# Side-chain edits in a minibinder against an NlpC/P60 domain

An arginine on a surface loop, its positive charge set beside a leucine, distinguished the binding site examined here. The target was an NlpC/P60 domain-containing protein from Sphingomonadales, possibly represented by a single domain, and its partner was an 88-residue minibinder. Every structure and binding outcome below came from computation rather than experiment.

Target sequence: MSAVVAAAREMMGLRFRLHGRGMDGVDCVGLVAMALDLQAVPTGYGLRGGRPDRVASLLDERLRRVAGRAAGDLLLLQAGPGQLHLAIWTGDGLVHADAGLGRVVERPGEPPWPVIGAWRLSGG

Starting binder sequence: SGVHLSVEDGENSEAMVKIIKAIEDGDDEEAIRLLREFIKRNGLKSKEPLDDASIEEILYRIDTFYLQAKNLEEALENIFKMLEEIFQ

Modelled complex:
């Protein structure tokens, strides 16, 4: 099992917390940052401030953009107008901080939102 | 709980639509103000103090339900259920 998937699954059931970055709660950014061990991730995003090109550029600085999907990849998803979402692909589903359910969950199957792009930890 | 929020309550539904409109317009400060008024008017009580961060989080969840719902009625039903669960 991917180490990233294992890390994401350890956070299953954590409370949804907007801008959360710890075991007391996470949002979608917090979940992927902890699963991928990313430092200095942004926290100054508004309710509908998501811009795909800017988020993709930030991800490109830290991770390798990939065309396909493999377990442990970060997916950037379009959840709605101005609302981007981040999730960890497990190989057959996704782990994400679900604001509607109020907690981190694993959802089986294909992502329910359009995939803008995918990123993977670099090889070293 | 002693508080029940229903879509059939036209006053509460209209108030929630105004909150959603403020979010859509990018007027986060107005959305915060309107949600605080909604909480007070309906006697919704919280175990913890409702600071701006907590209110912003609830607004984020309101918008999530709105964006993912098939129609406004479904959005309001889900939003009101969430609020009842938070403020039990």
């Amino acid at each position: 099992m991917s180490a990233v998937v294992a890390a994401a699954r350890e956070m299953m059931g954590l409370r949804f917390r907007l801008h959360g970055r710890g075991m007391d709660g996470v949002d979608c950014v917090g979940l992927v940052a902890m699963a991928l061990d990313l430092q200095a991730v942004p926290t100054g995003y508004g309710l509908r401030g998501g811009r795909p090109d800017r988020v993709a550029s930030l991800l490109d600085e830290r991770l390798r953009r990939v065309a396909g999907r493999a377990a442990g990849d970060l997916l950037l998803l379009q959840a709605g107008p101005g609302q981007l979402h981040l999730a960890i692909w497990t190989g057959d589903g996704l782990v994400h901080a679900d604001a509607g359910l109020g907690r981190v969950v694993e959802r089986p199957g294909e992502p329910p939102w359009p995939v803008i792009g995918a990123w993977r930890l670099s090889g070293g | 709980s002693g508080v029940h929020l229903s879509v059939e309550d036209g006053e509460n539904s209209e108030a929630m639509v105004k909150i959603i409109k403020a979010i859509e317009d990018g007027d986060d400060e107005e959305a915060i103000r309107l949600l605080r008024e909604f909480i007070k008017r309906n006697g919704l009580k919280s175990k913890e103090p409702l600071d701006d961060a907590s209110i912003e989080e609830i607004l984020y969840r309101i918008d999530t339900f709105y964006l993912q719902a098939k129609n406004l009625e479904e959005a309001l039903e889900n939003i009101f259920k969430m609020l009842e669960e938070i403020f039990q």

In the starting model, binder helix 3 supplied most of the interface, reaching target residues that included F16, L18, Q83 and A99. Together with helices 1 and 2, it also met the target's leucine and arginine pair, L47 and R48. Each candidate was built on, and compared with, the best binder so far, termed the working design.

## E56R/T64S

When E56R/T64S was introduced into helix 3, the predicted complex was much weaker. Binder E56 had only grazed target L18, H19 and L47, and arginine remained similarly peripheral. Serine, lacking threonine's methyl group, merely brushed target A99 and G100, whereas T64 had packed against A99. Either the charge reversal or the looser packing could have been responsible.

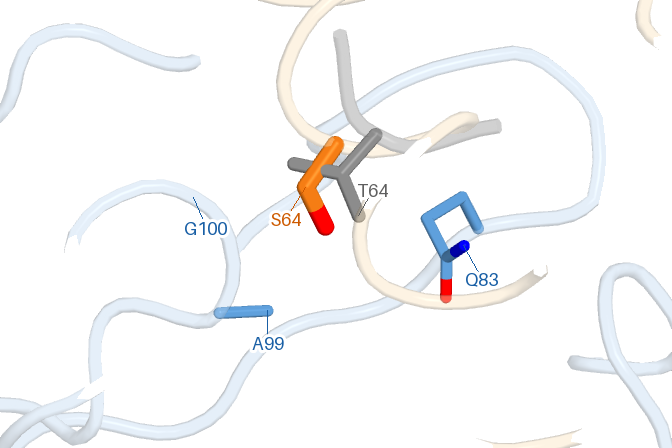
T64S beside target Q83, A99 and G100, with the old side chain in gray, the new one in orange and target residues in blue. These views use one predicted model apiece and draw its polar contacts as dashes; the text counts only contacts that most of the models share.

## R61L/Q68S

Making R61L/Q68S in helix 3 sent predicted binding sharply down. Binder R61 had rested against target F16 and A99 and hydrogen-bonded to the backbone of A99 and G100, while Q68 only skimmed target W113. The candidate could not be placed reliably. Leucine's side chain cannot donate hydrogen bonds, a plausible cause, although the two edits were not separated.

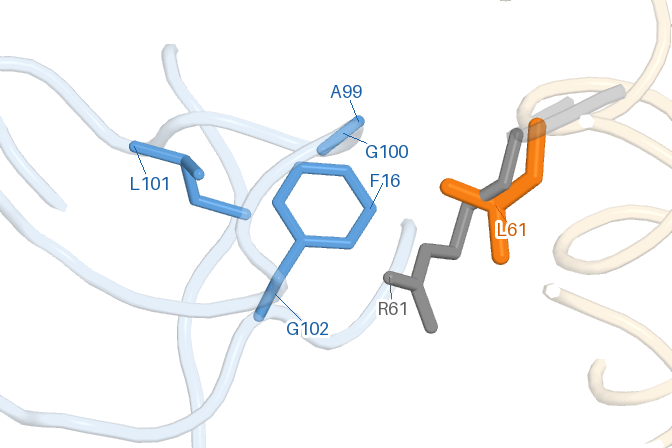
R61L near target F16, A99 and G100.

## E57G/Y60N

The helix 3 pair E57G/Y60N marked a large predicted regression from the working design. Binder E57 had lain along target F16, R17 and L18, hydrogen-bonding to the L18 backbone, and Y60 had spanned target F16, L18, L47, Q83 and A99. No dependable binding geometry emerged. Removing the glutamate side chain and the aromatic ring probably stripped away much of this surface, and glycine may also have loosened the helix.

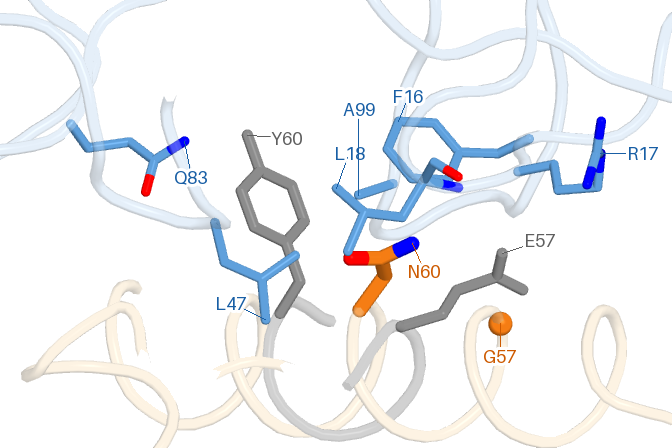
E57G and Y60N among target F16, R17, L18, L47, Q83 and A99.

## I23W

With I23W introduced into helix 1, the modelled complex was weaker. Tryptophan kept isoleucine's packing against target R48 and added a backbone hydrogen bond to it, while binder D28 gained a salt bridge to the same arginine. However, binder D28, L59 and Y60 all lost their packing against target L47. The bulky ring seemed to favor R48 at too great a cost to its neighbor.

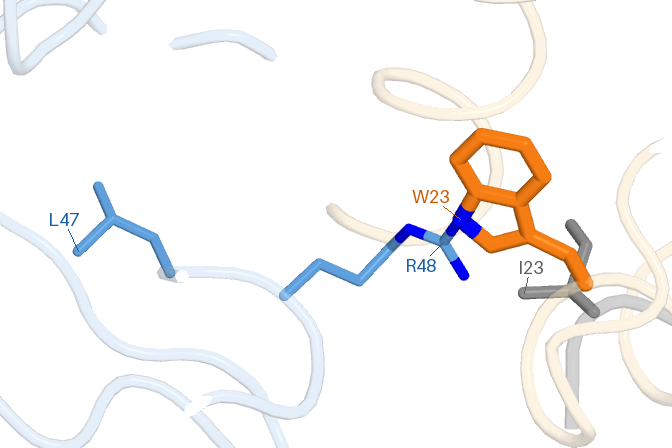
I23W beside target L47 and R48.

## L59A

Making L59A in helix 3 raised predicted binding. Both leucine and alanine packed against target L47, so that contact alone did not explain the gain. A small, helix-favoring side chain may have let the surfaces settle together more comfortably. L59A was carried forward into the working design.

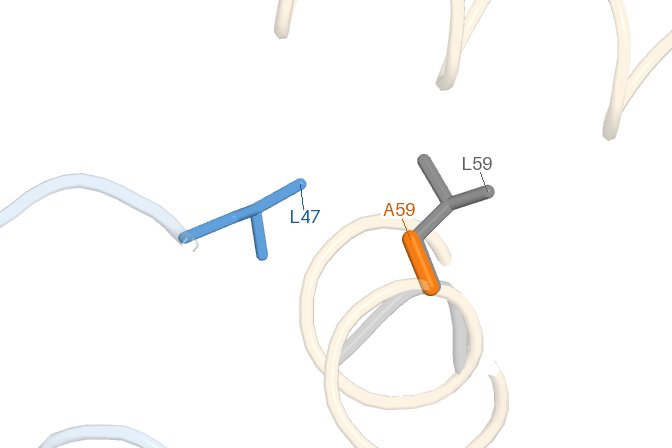
L59A next to target L47.

## E57D/Y60I

Candidate E57D/Y60I fell far behind the working design in predicted binding. In that design, binder E57 formed a salt bridge with target R17 in addition to its earlier contacts, and Y60 retained its broad reach. The candidate had no trustworthy placement. Aspartate preserves charge and isoleucine hydrophobicity, which suggested that length or shape also mattered at one or both positions.

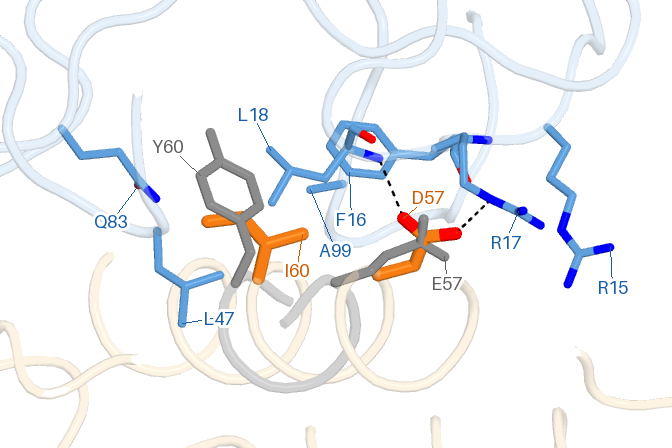
E57D and Y60I with target F16, R17, L18, L47, Q83 and A99.

## E56I/D63W

When E56I/D63W was introduced into helix 3, the computed complex was far weaker. Binder E56 had packed against target L18 in the working design, and D63 had formed a salt bridge with target R48 and a hydrogen bond with Q83. Tryptophan offers bulk but no charge to complement the arginine. With two edits and an uncertain bound arrangement, this remained only a possible explanation.

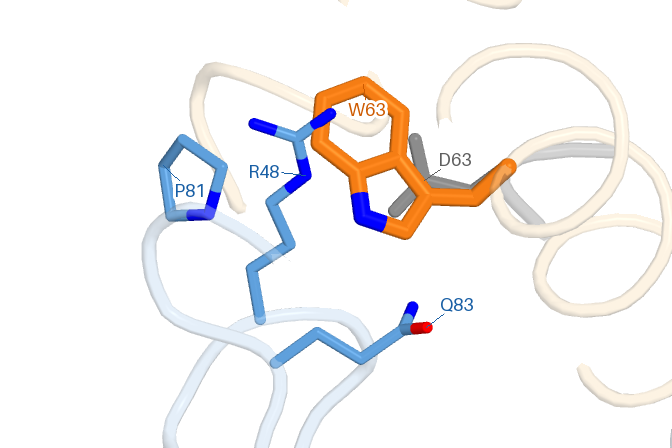
D63W near target R48, P81 and Q83, with the variant laid onto the earlier design's pose.

## E29K

Making E29K in helix 2 left predicted binding about where it was. Neither glutamate nor lysine maintained contact with the target, which probably explained why reversing the charge was tolerated. The working design stayed unchanged.

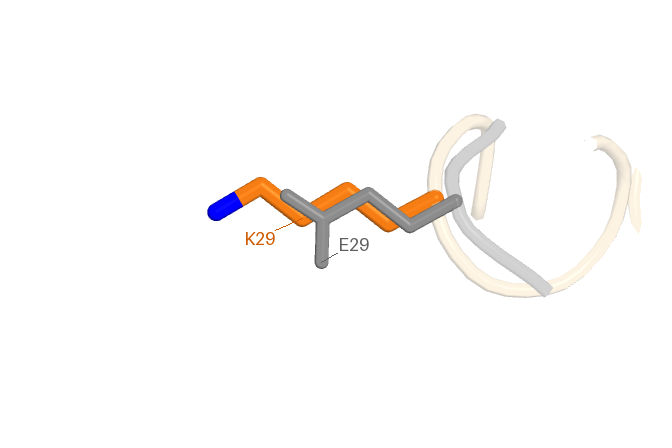
E29K, with no target residue close enough to be drawn.

## R61M

The single edit R61M was a predicted step back from the working design. Arginine's packing and its hydrogen bonds to the backbone of target A99 and G100 gave way to a glancing contact with A99. Binder E57 also lost its packing against target F16. A long, flexible side chain was apparently insufficient without the hydrogen-bonding guanidinium group.

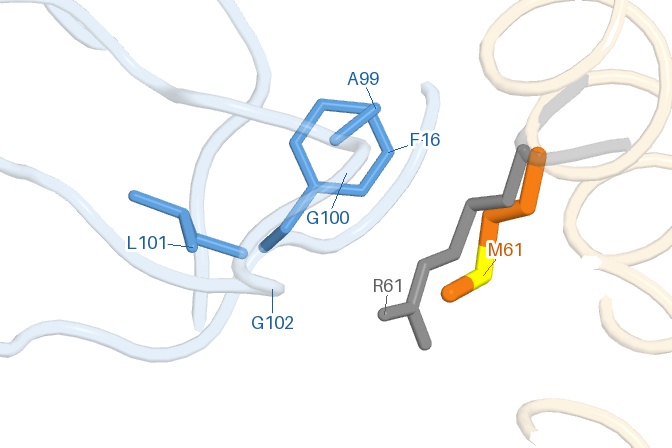
R61M alongside target F16, A99 and G100.

## I23M

Once I23M was introduced, the predicted complex was weaker. In the working design, binder I23 packed against both target L47 and R48, whereas methionine kept only L47. Packing was also lost between binder A59 and target L47, and between binder Y60 and target Q83. As with tryptophan, replacing the compact, branched isoleucine appeared to disturb the seating of helix 3.

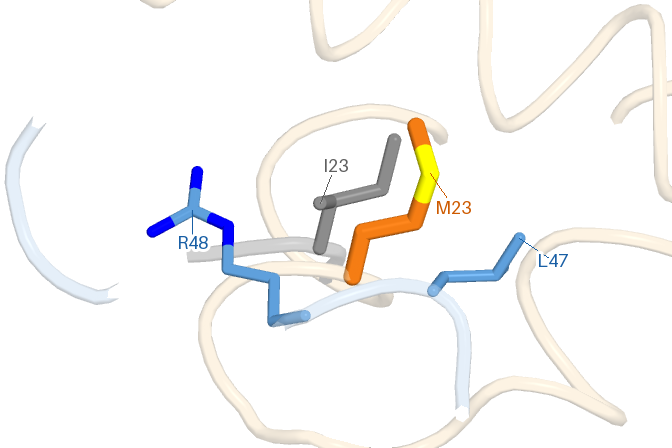
I23M beside target L47 and R48.

## E29K/F65L

With E29K/F65L in the binder, predicted binding went up. K29 made no lasting target contact, and L65 on helix 3 lay against target G100 as phenylalanine had. Because E29K alone had changed little, F65L was the likely source of the gain. The contacts did not reveal why, although the smaller leucine may have fitted the glycine backbone better. Both edits were carried forward.

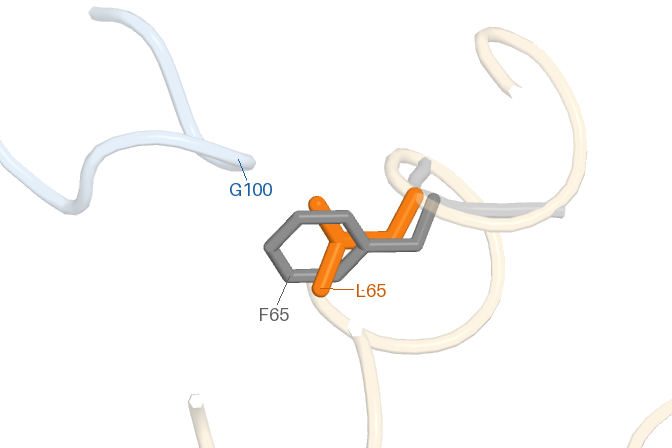
F65L next to target G100.

## R61E

Candidate R61E represented a large predicted regression, and it found no convincing position on the target. Glutamate cannot donate the hydrogen bonds that arginine had made to the backbone of target A99 and G100. Its negative charge was probably also unfavorable near the carbonyl oxygens there.

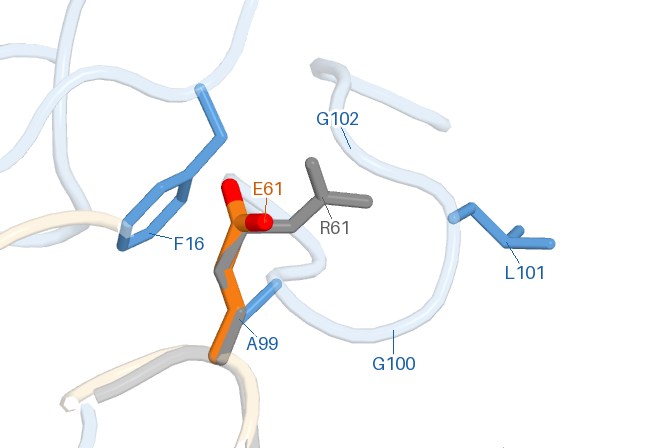
R61E near target F16, A99 and G100.

## E57Y/Y60V

When E57Y/Y60V was introduced, the modelled complex was much weaker, and its geometry was uncertain. Tyrosine could not reproduce the salt bridge from binder E57 to target R17, and valine was probably too short to span target F16, L47 and Q83 as Y60 had. An aromatic ring one helical turn away evidently did not compensate.

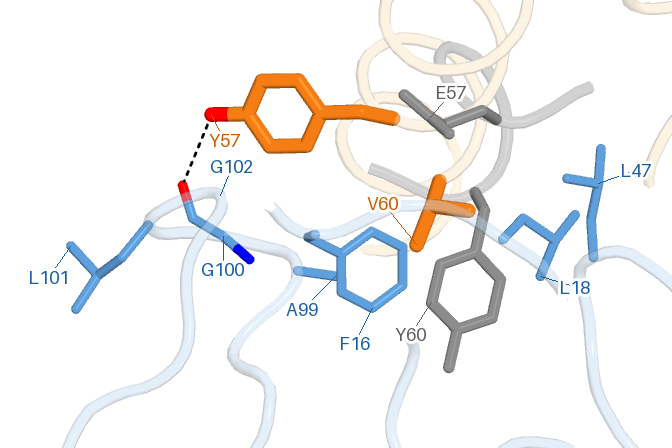
E57Y and Y60V among target F16, L18, L47 and A99.

## R61N/L67H

Making R61N/L67H lowered predicted binding steeply. Binder L67, further along helix 3, had rested against target R48, G80 and Q83, and the candidate yielded no reliable contacts for comparison. Asparagine can donate hydrogen bonds but may have fallen short of the target backbone that R61 reached. The more polar histidine could also have contributed.

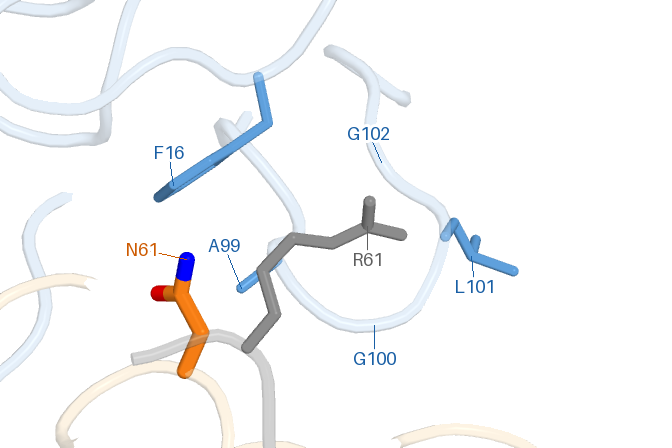
R61N with target F16, A99 and G100.

## Y60Q/T64I

The pair Y60Q/T64I ranked far below the working design in predicted binding, with no well-defined complex. Glutamine lacks the flat ring of binder Y60, while isoleucine adds bulk and removes a hydroxyl where T64 had met target A99. Both original residues touched A99, so either edit might have spoiled the fit there.

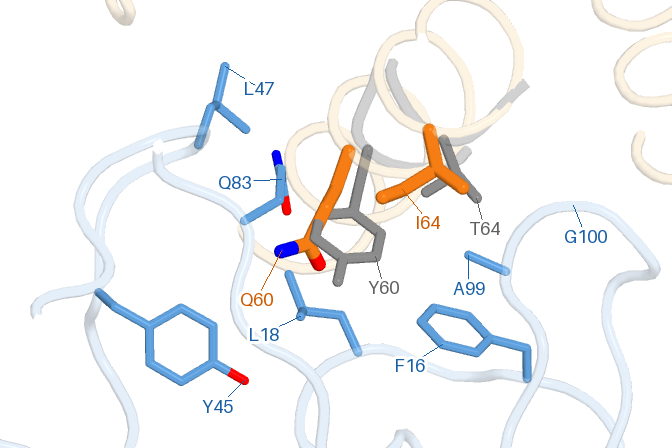
Y60Q and T64I near target F16, L18, L47, Q83 and A99.

## Y60T

When Y60T was introduced, the predicted complex was weaker. Threonine retained packing against target F16 but lost L18, L47, Q83 and A99. This edit isolated position 60 and supported the inference that tyrosine's large ring joined separate parts of the site. The loss was milder than for the paired edits at this position, where the second edit or the different replacement may have added to the cost.

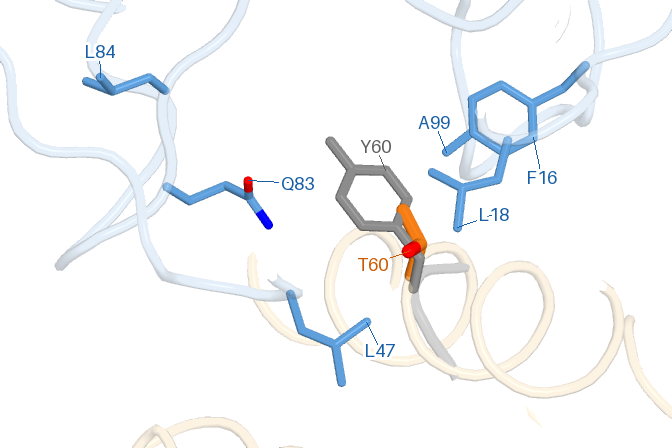
Y60T among target F16, L18, L47, Q83 and A99.

## L59A/E29K/F65L

The best design overall carried L59A/E29K/F65L. Its predicted binding was far better than that of the starting binder, and its interface was modelled with confidence.

Final binder sequence: SGVHLSVEDGENSEAMVKIIKAIEDGDDKEAIRLLREFIKRNGLKSKEPLDDASIEEIAYRIDTLYLQAKNLEEALENIFKMLEEIFQ

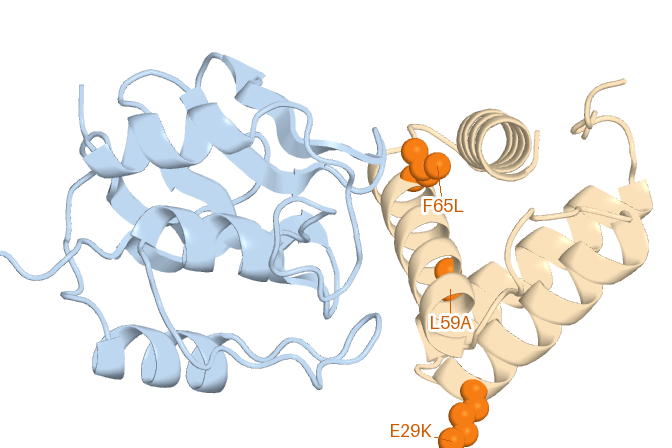
The whole final complex, with the target in pale blue, the binder in pale orange and the side chains changed by L59A/E29K/F65L as orange spheres.

The predictions favored a binder whose helix 3 presented a large aromatic residue, Y60, across target F16, L18, L47, Q83 and A99, and a long hydrogen-bond donor, R61, to the backbone of target A99 and G100. They also favored keeping the acidic E57 and D63 opposite target R17 and R48, respectively, and T64 against A99. These three binder positions, like the packing residues E56 and L67, were edited only in pairs, so their individual importance was less certain.

Around this core, the models preferred modest hydrophobic side chains: I23 against target L47 and R48, A59 against L47, and probably L65 against G100. Binder D28 also engaged target L47 but was never varied, and position 29 tolerated either charge. The predictions argued against smaller, non-aromatic residues at binder position 60, nonpolar or acidic residues at 61, and longer or bulkier residues at 23.